The starting design is a 69-residue helical minibinder that lies against a carrier domain-containing protein from Actinomycetaceae, with its first and third helices facing the target.

Target sequence, which may be one domain of the protein: MGISIAEMLGYDLSDEQPEESSSESVSENSDADEVEAAVVSALLDESMVEAQDFRSDMSLVDDFDLDEIGLYAVIAAVEQDLKISLKDGDVAQLQTLEDLVALARETRS

Starting design: QPRMEEMRRQMFRVVRLLYAILRDFKQGRISRGELERRVRELYRMVRQFPPAQQRRLRQFIRRFVARYQ

Predicted complex (target, then binder):
């Protein structure tokens, strides 16, 4: 049956840092921007919605036109970028872009 | 429906595994040959789903992998 899911996930940890950090800012807003940036980047990769059309109250399913697999892809991308794990029960409750940002922020805290 | 919820959780695990495999490849931690081997294992996991879900997951895997070629 191959490699178990738990073994692959547990062995896949790495010291990945954000790819681009060209501007070293001492601003206290950097972490809040990082979470939102990860969510926006994932949504840009998985939907047809343009960045200028994003609104925080947009529905992940209805406005970004994500099916179940597309939604899972967005979440997996955010988890990888921020090095977090979102609980399946919390993921099931997500409705909007701001819900995902809030959940990711809470999970990092 | 508990059975539908469990199937959704298993589909989510497949997507997470695909992301982990592709991340390792992008970082140079695994070769292309190893990427292909792990993707074949992922397809084997996908065969355990009902036919409709298999088709959706296979389509996603192919398109998703192509984004990193």

All structures and effects described here are a model's predictions, not measurements, and real binding may differ.

Helix 1 supplies most of the interface. Its Phe12, Val15 and Tyr19 cover a largely nonpolar patch around the target's Tyr72 and Ala73, while Arg8 and Arg16 pair with acidic target residues. From helix 3, Leu57 and Phe60 rest on the target's Ile69, and Arg56 pairs with its Asp67 and Glu68. Each mutant is made from, and compared with, the best design so far, called the parent.

The first mutant changes arginine 16 to tryptophan. The arginine forms salt bridges with the target's Glu79 and Asp88 and a hydrogen bond to the backbone of its Leu86. By the model, this mutant is far less likely to bind. It has no reliable placement on the target, probably because a bulky, neutral ring cannot replace a positive charge between acidic side chains.

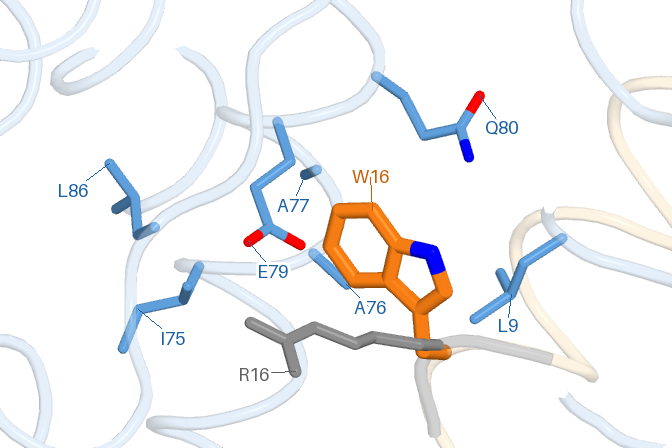
Arginine 16 to tryptophan, laid onto the parent's pose near target Glu79 and Leu86, with the old side chain gray, the new one orange and target residues blue. Only one of the repeated predictions is pictured each time, with dashes for its possible hydrogen bonds; some don't hold up in repeat predictions, and the text doesn't count them.

Next, arginine 8 to tyrosine is paired with leucine 17 to tryptophan, both in helix 1. Arg8 lies against the target's Glu68 and forms a salt bridge with it, while Leu17 has no lasting target contact. The mutant is expected to be a weaker binder. Tyr8 still touches Glu68, and Trp17 gains no contact. The lost salt bridge is a plausible cause, though the tryptophan may contribute.

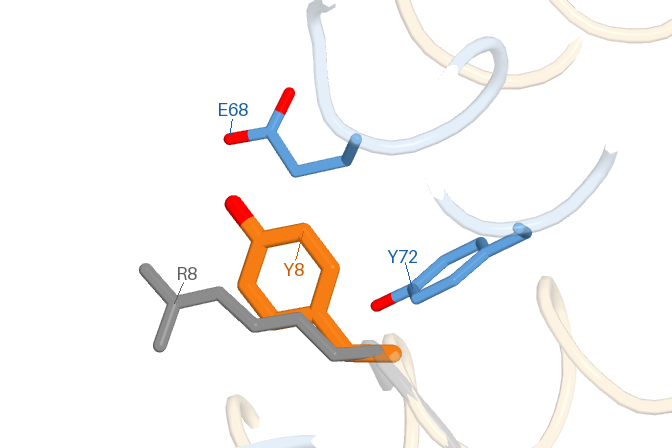
Arginine 8 to tyrosine, beside target Glu68 and Tyr72.

Another mutant combines phenylalanine 12 to histidine with tyrosine 19 to glutamine. Phe12 nestles against the target's Tyr72, Ile75 and Val91. Tyr19 covers target Ala73, Ala76 and Ala77, with hydrogen bonds to Glu46 and the Ala73 backbone. A much weaker binder is expected, and the model cannot settle on a complex. Both substitutions put more polar groups over nonpolar surface, so either could be responsible.

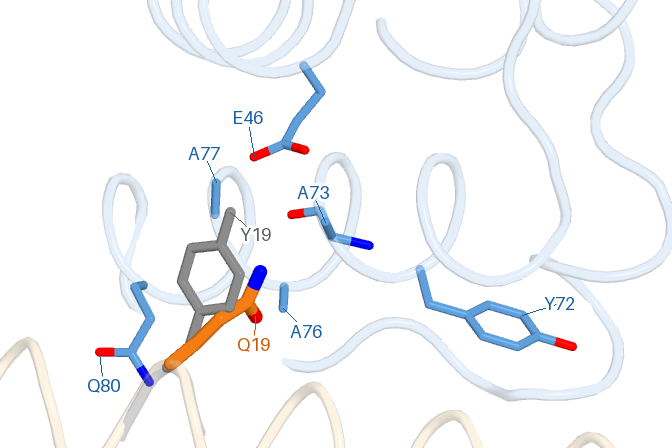
Tyrosine 19 to glutamine, laid onto the parent's pose near target Glu46, Ala73, Ala76 and Ala77.

Phenylalanine 12 to tyrosine comes with leucine 57 to valine, altering both the ring beside target Ile75 and Val91 and a helix 3 contact with target Ile69. The model makes binding far less likely and offers no dependable arrangement. Burying a hydroxyl may be costly, or the shorter valine may leave a gap.

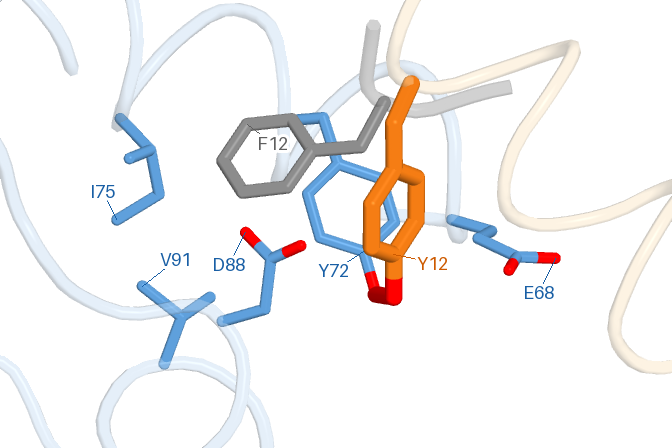
Phenylalanine 12 to tyrosine, among target Tyr72, Ile75 and Val91.

Changing arginine 8 to lysine revisits the salt bridge to the target's Glu68. Predicted binding is about the same, and the parent stays. Lysine keeps both the packing and the salt bridge, which suggests, alongside the tyrosine mutant, that a flexible positive side chain is what suits this position.

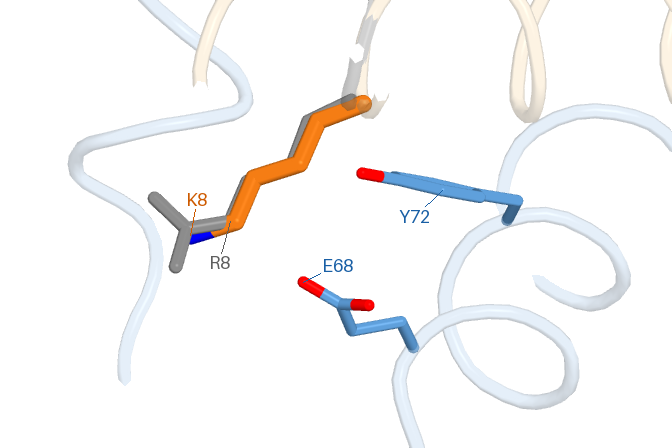
Arginine 8 to lysine, beside target Glu68 and Tyr72.

The next substitutions are arginine 16 to tyrosine and glutamate 41 to leucine. Arg16 links the target's Glu79, Asp88 and Leu86, whereas Glu41, in helix 2, has no regular partner on the target. This mutant is expected to bind far more weakly, and its position is uncertain. An effect of Leu41 cannot be excluded, but both aromatic replacements of Arg16 point to a need for its charge and hydrogen bonding.

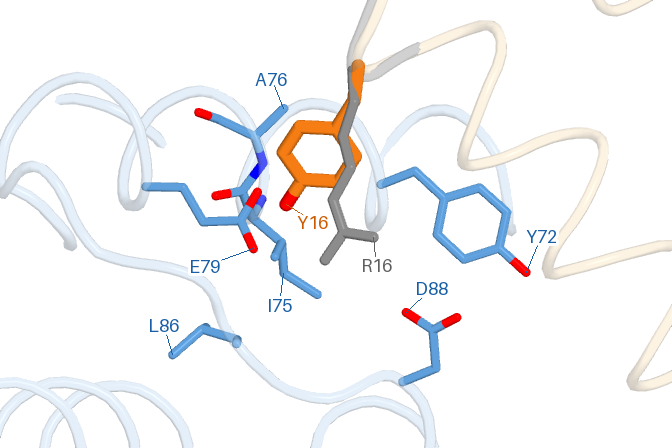
Arginine 16 to tyrosine, laid onto the parent's pose near target Glu79, Leu86 and Asp88.

Farther along helix 1, arginine 23 to alanine trims a side chain that leans on the target's Gln80 and hydrogen-bonds to it. The mutant is expected to be a stronger binder and becomes the parent. Ala23 only grazes Gln80, while the binder's Val15 gains contact with target Ile69. Alanine favors helices and may let this one sit a little differently, but the contacts give no firm explanation.

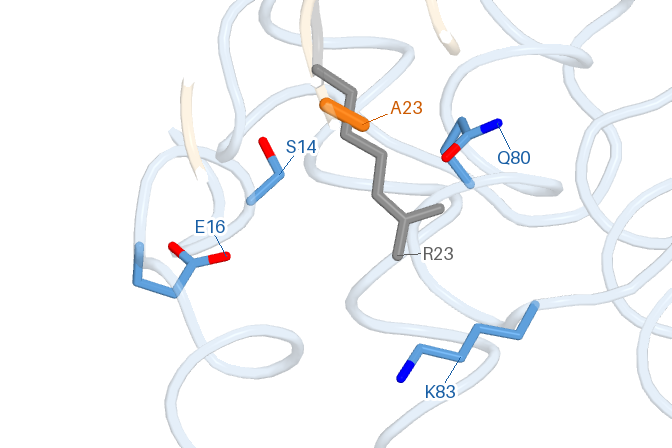
Arginine 23 to alanine, near target Gln80 and Lys83.

On this parent, arginine 9 to asparagine alters a helix 1 residue that just brushes the target's Asp88. Binding becomes less likely, by the model. Asn9 rests against Asp88, but the binder's Val15 loses target Ile69. Removing a positive charge near an acidic surface may matter, as may asparagine's poorer fit to a helix.

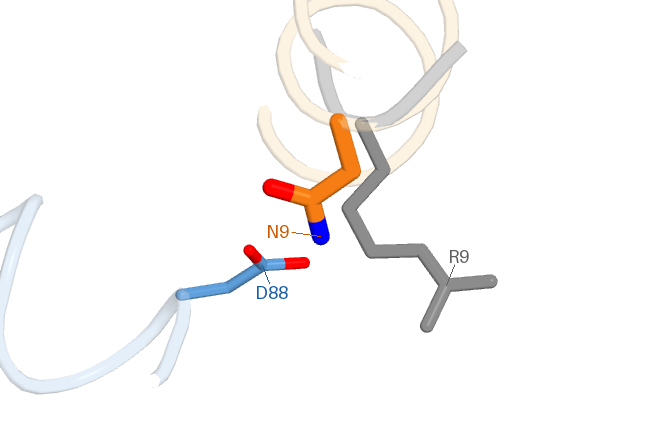
Arginine 9 to asparagine, beside target Asp88.

Phenylalanine 12 to leucine is then combined with isoleucine 21 to alanine. Phe12 touches the target's Tyr72, Ile75 and Val91, while Ile21, also in helix 1, makes no consistent target contact. The model finds this mutant more likely to bind, and both substitutions are carried forward. Leu12 keeps only Tyr72, and Ala21 remains out of contact. The binder's Arg9 now meets target Asp88, and its Val15 leaves target Ile69. These shifts do not clearly explain the gain, and neither substitution can be credited alone.

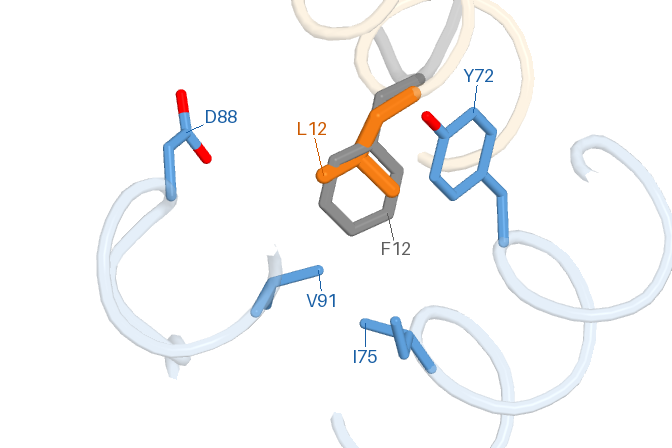
Phenylalanine 12 to leucine, with target Tyr72, Ile75, Asp88 and Val91.

Methionine 11 to phenylalanine changes a helix 1 residue that lies across the target's Ile69 and Tyr72. The result is expected to be a far weaker binder, with no trustworthy bound structure. A rigid ring may not fit a space that flexible methionine can follow.

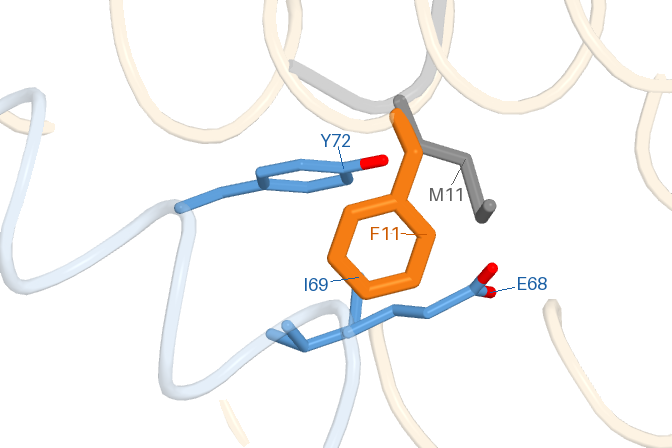
Methionine 11 to phenylalanine, laid onto the parent's pose near target Glu68, Ile69 and Tyr72.

In the same helix, valine 15 to lysine accompanies alanine 20 to asparagine. Val15 sits on the target's Tyr72 and Ala73, and Ala20 scarcely reaches its Gln80. Binding is much less likely by the model, which cannot place the mutant with confidence. Burying a long, charged lysine in the nonpolar patch is a likely problem, although Asn20 could also unsettle the helix.

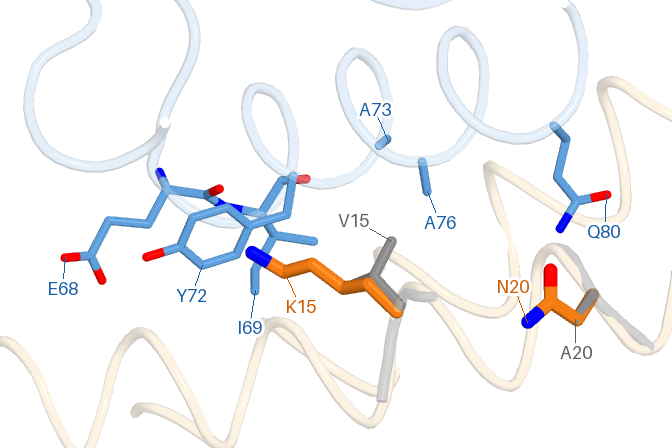
Valine 15 to lysine and alanine 20 to asparagine, laid onto the parent's pose near target Tyr72, Ala73 and Gln80.

In helix 3, phenylalanine 60 to leucine is paired with phenylalanine 64 to glutamine. Phe60 covers the target's Ile69 and Ala73, while Phe64 has no stable target contact. A stronger binder is expected, and this mutant becomes the parent. Leu60 keeps the same partners, Gln64 hydrogen-bonds to target Asp45, and the binder's Ala23 settles against target Gln80. Leucine seems sufficient for the nonpolar patch and glutamine suited to its acidic edge, but their contributions cannot be separated.

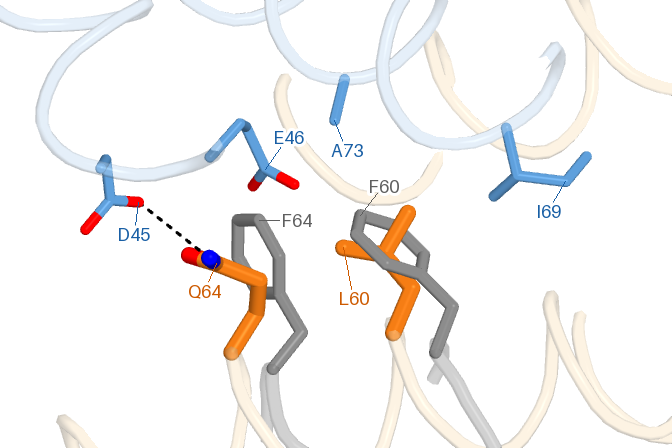
Phenylalanine 60 to leucine and phenylalanine 64 to glutamine, with target Asp45, Glu46, Ile69 and Ala73.

Leucine 57 to lysine replaces another helix 3 residue resting on the target's Ile69. The mutant is far less likely to bind, by the model, and no convincing complex emerges. Together with the earlier mutant carrying valine here, this suggests that Ile69 needs a nonpolar partner with leucine's reach.

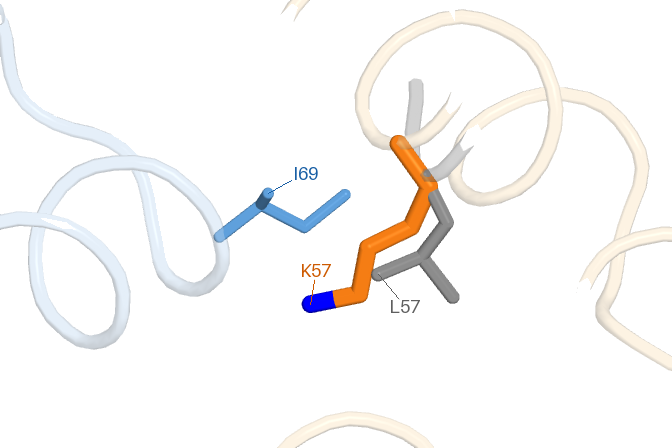
Leucine 57 to lysine, beside target Ile69.

The next mutant takes methionine 11 to lysine and leucine 12 back to phenylalanine. Both parent residues touch the target's Tyr72, and Met11 also meets its Ile69. Expected binding hardly changes, so the parent is kept. Phe12 regains target Ile75 and Val91. Lys11 keeps Ile69, leaves Tyr72 and forms a salt bridge with target Glu68, as the binder's Arg8 loses its own. A wider contact surface need not improve the prediction.

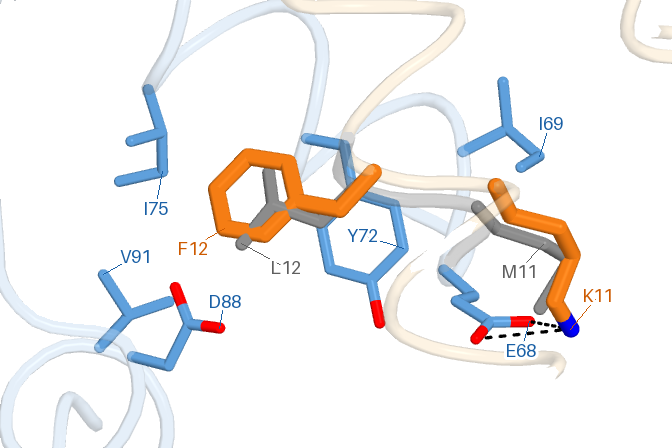
Methionine 11 to lysine and leucine 12 to phenylalanine, with target Glu68, Ile69, Tyr72, Ile75 and Val91.

Methionine 11 to lysine also appears with leucine 42 to isoleucine. Met11 spans the target's Ile69 and Tyr72, while Leu42, in helix 2, holds no target contact. The mutant is about as likely to bind as the parent, by the model, and is not kept. Ile42 stays off the interface, and Lys11 retains methionine's partners while again taking the salt bridge to target Glu68 from Arg8. Its flexible carbon chain probably stands in for methionine, with one charge pair simply replacing another.

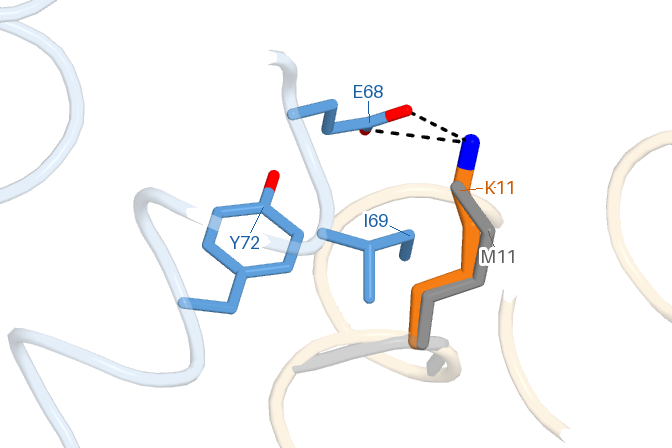
Methionine 11 to lysine, with target Glu68, Ile69 and Tyr72.

Alanine 23 to arginine is combined with arginine 55 to glutamate. Ala23 touches the target's Gln80, and Arg55, in helix 3, has no persistent target contact. No real change in binding is predicted, and the parent stands. Glu55 gains no partner. Arg23 lies on Gln80 and pairs with target Asp81, but approaches the positive charge of target Lys83, while the binder's Tyr19 regains its hydrogen bond to target Glu46. Attraction and repulsion may offset each other, and alanine's earlier advantage may depend on the surrounding sequence.

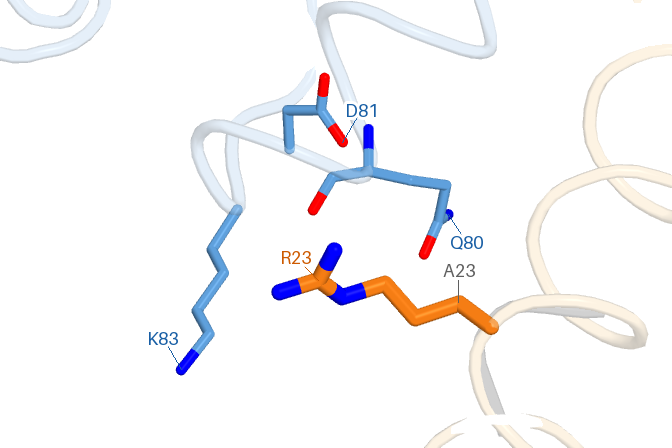
Alanine 23 to arginine, with target Gln80, Asp81 and Lys83.

Alanine 20 to serine comes with arginine 44 to glutamate. Ala20 lightly touches the target's Gln80, and Arg44, in helix 2, has no settled target contact. The mutant is expected to bind about equally well and is not carried forward. Neither position changes its contacts, which probably explains the tolerance.

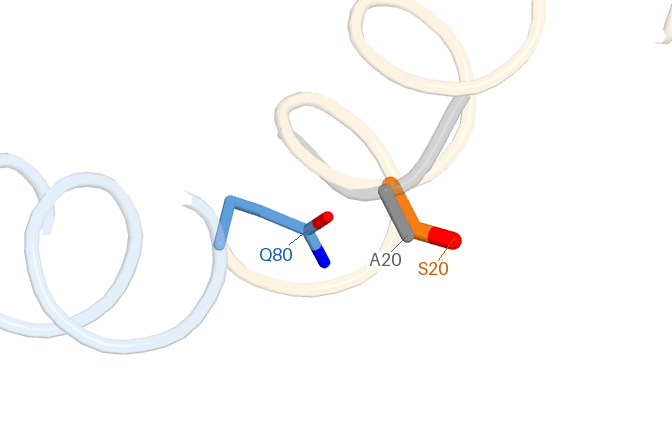
Alanine 20 to serine, beside target Gln80.

The best design overall carries phenylalanine 12 to leucine, isoleucine 21 to alanine, arginine 23 to alanine, phenylalanine 60 to leucine and phenylalanine 64 to glutamine. It is expected to be a far stronger binder than the start, and its interface is predicted with confidence.

Final design: QPRMEEMRRQMLRVVRLLYAALADFKQGRISRGELERRVRELYRMVRQFPPAQQRRLRQLIRRQVARYQ

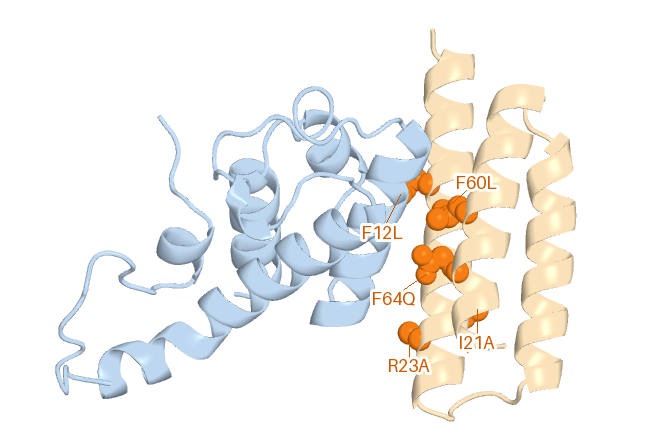
The whole final complex, with the target pale blue, the binder pale orange and side chains that differ from the start as orange spheres.

Against this target, the predictions favor a nonpolar center bordered by positive charge. In the center, the binder's Met11, Leu12, Val15, Leu57 and Leu60 cover the target's Ile69, Tyr72 and Ala73, and Tyr19 extends that cover to target Ala76 and Ala77. Leucine is enough at binder positions 12 and 60, position 11 accepts flexible methionine or lysine, and alanine suffices at 23.

Around the border, the predictions favor the binder's Arg16 between target Glu79 and Asp88, and arginine or lysine at position 8 facing target Glu68. In the best design, helix 3 adds Arg56 against target Asp67, Arg63 against target Asp45 and Glu46, and Gln64 and Arg67 against Asp45, though none of these arginines is varied. The clearest things to avoid in the binder are aromatic rings at 11 and 16, lysine at 57 and, less severely, asparagine at 9. More polar residues at 12, 15 and 19 also look unfavorable in the model, although that evidence comes only from paired substitutions.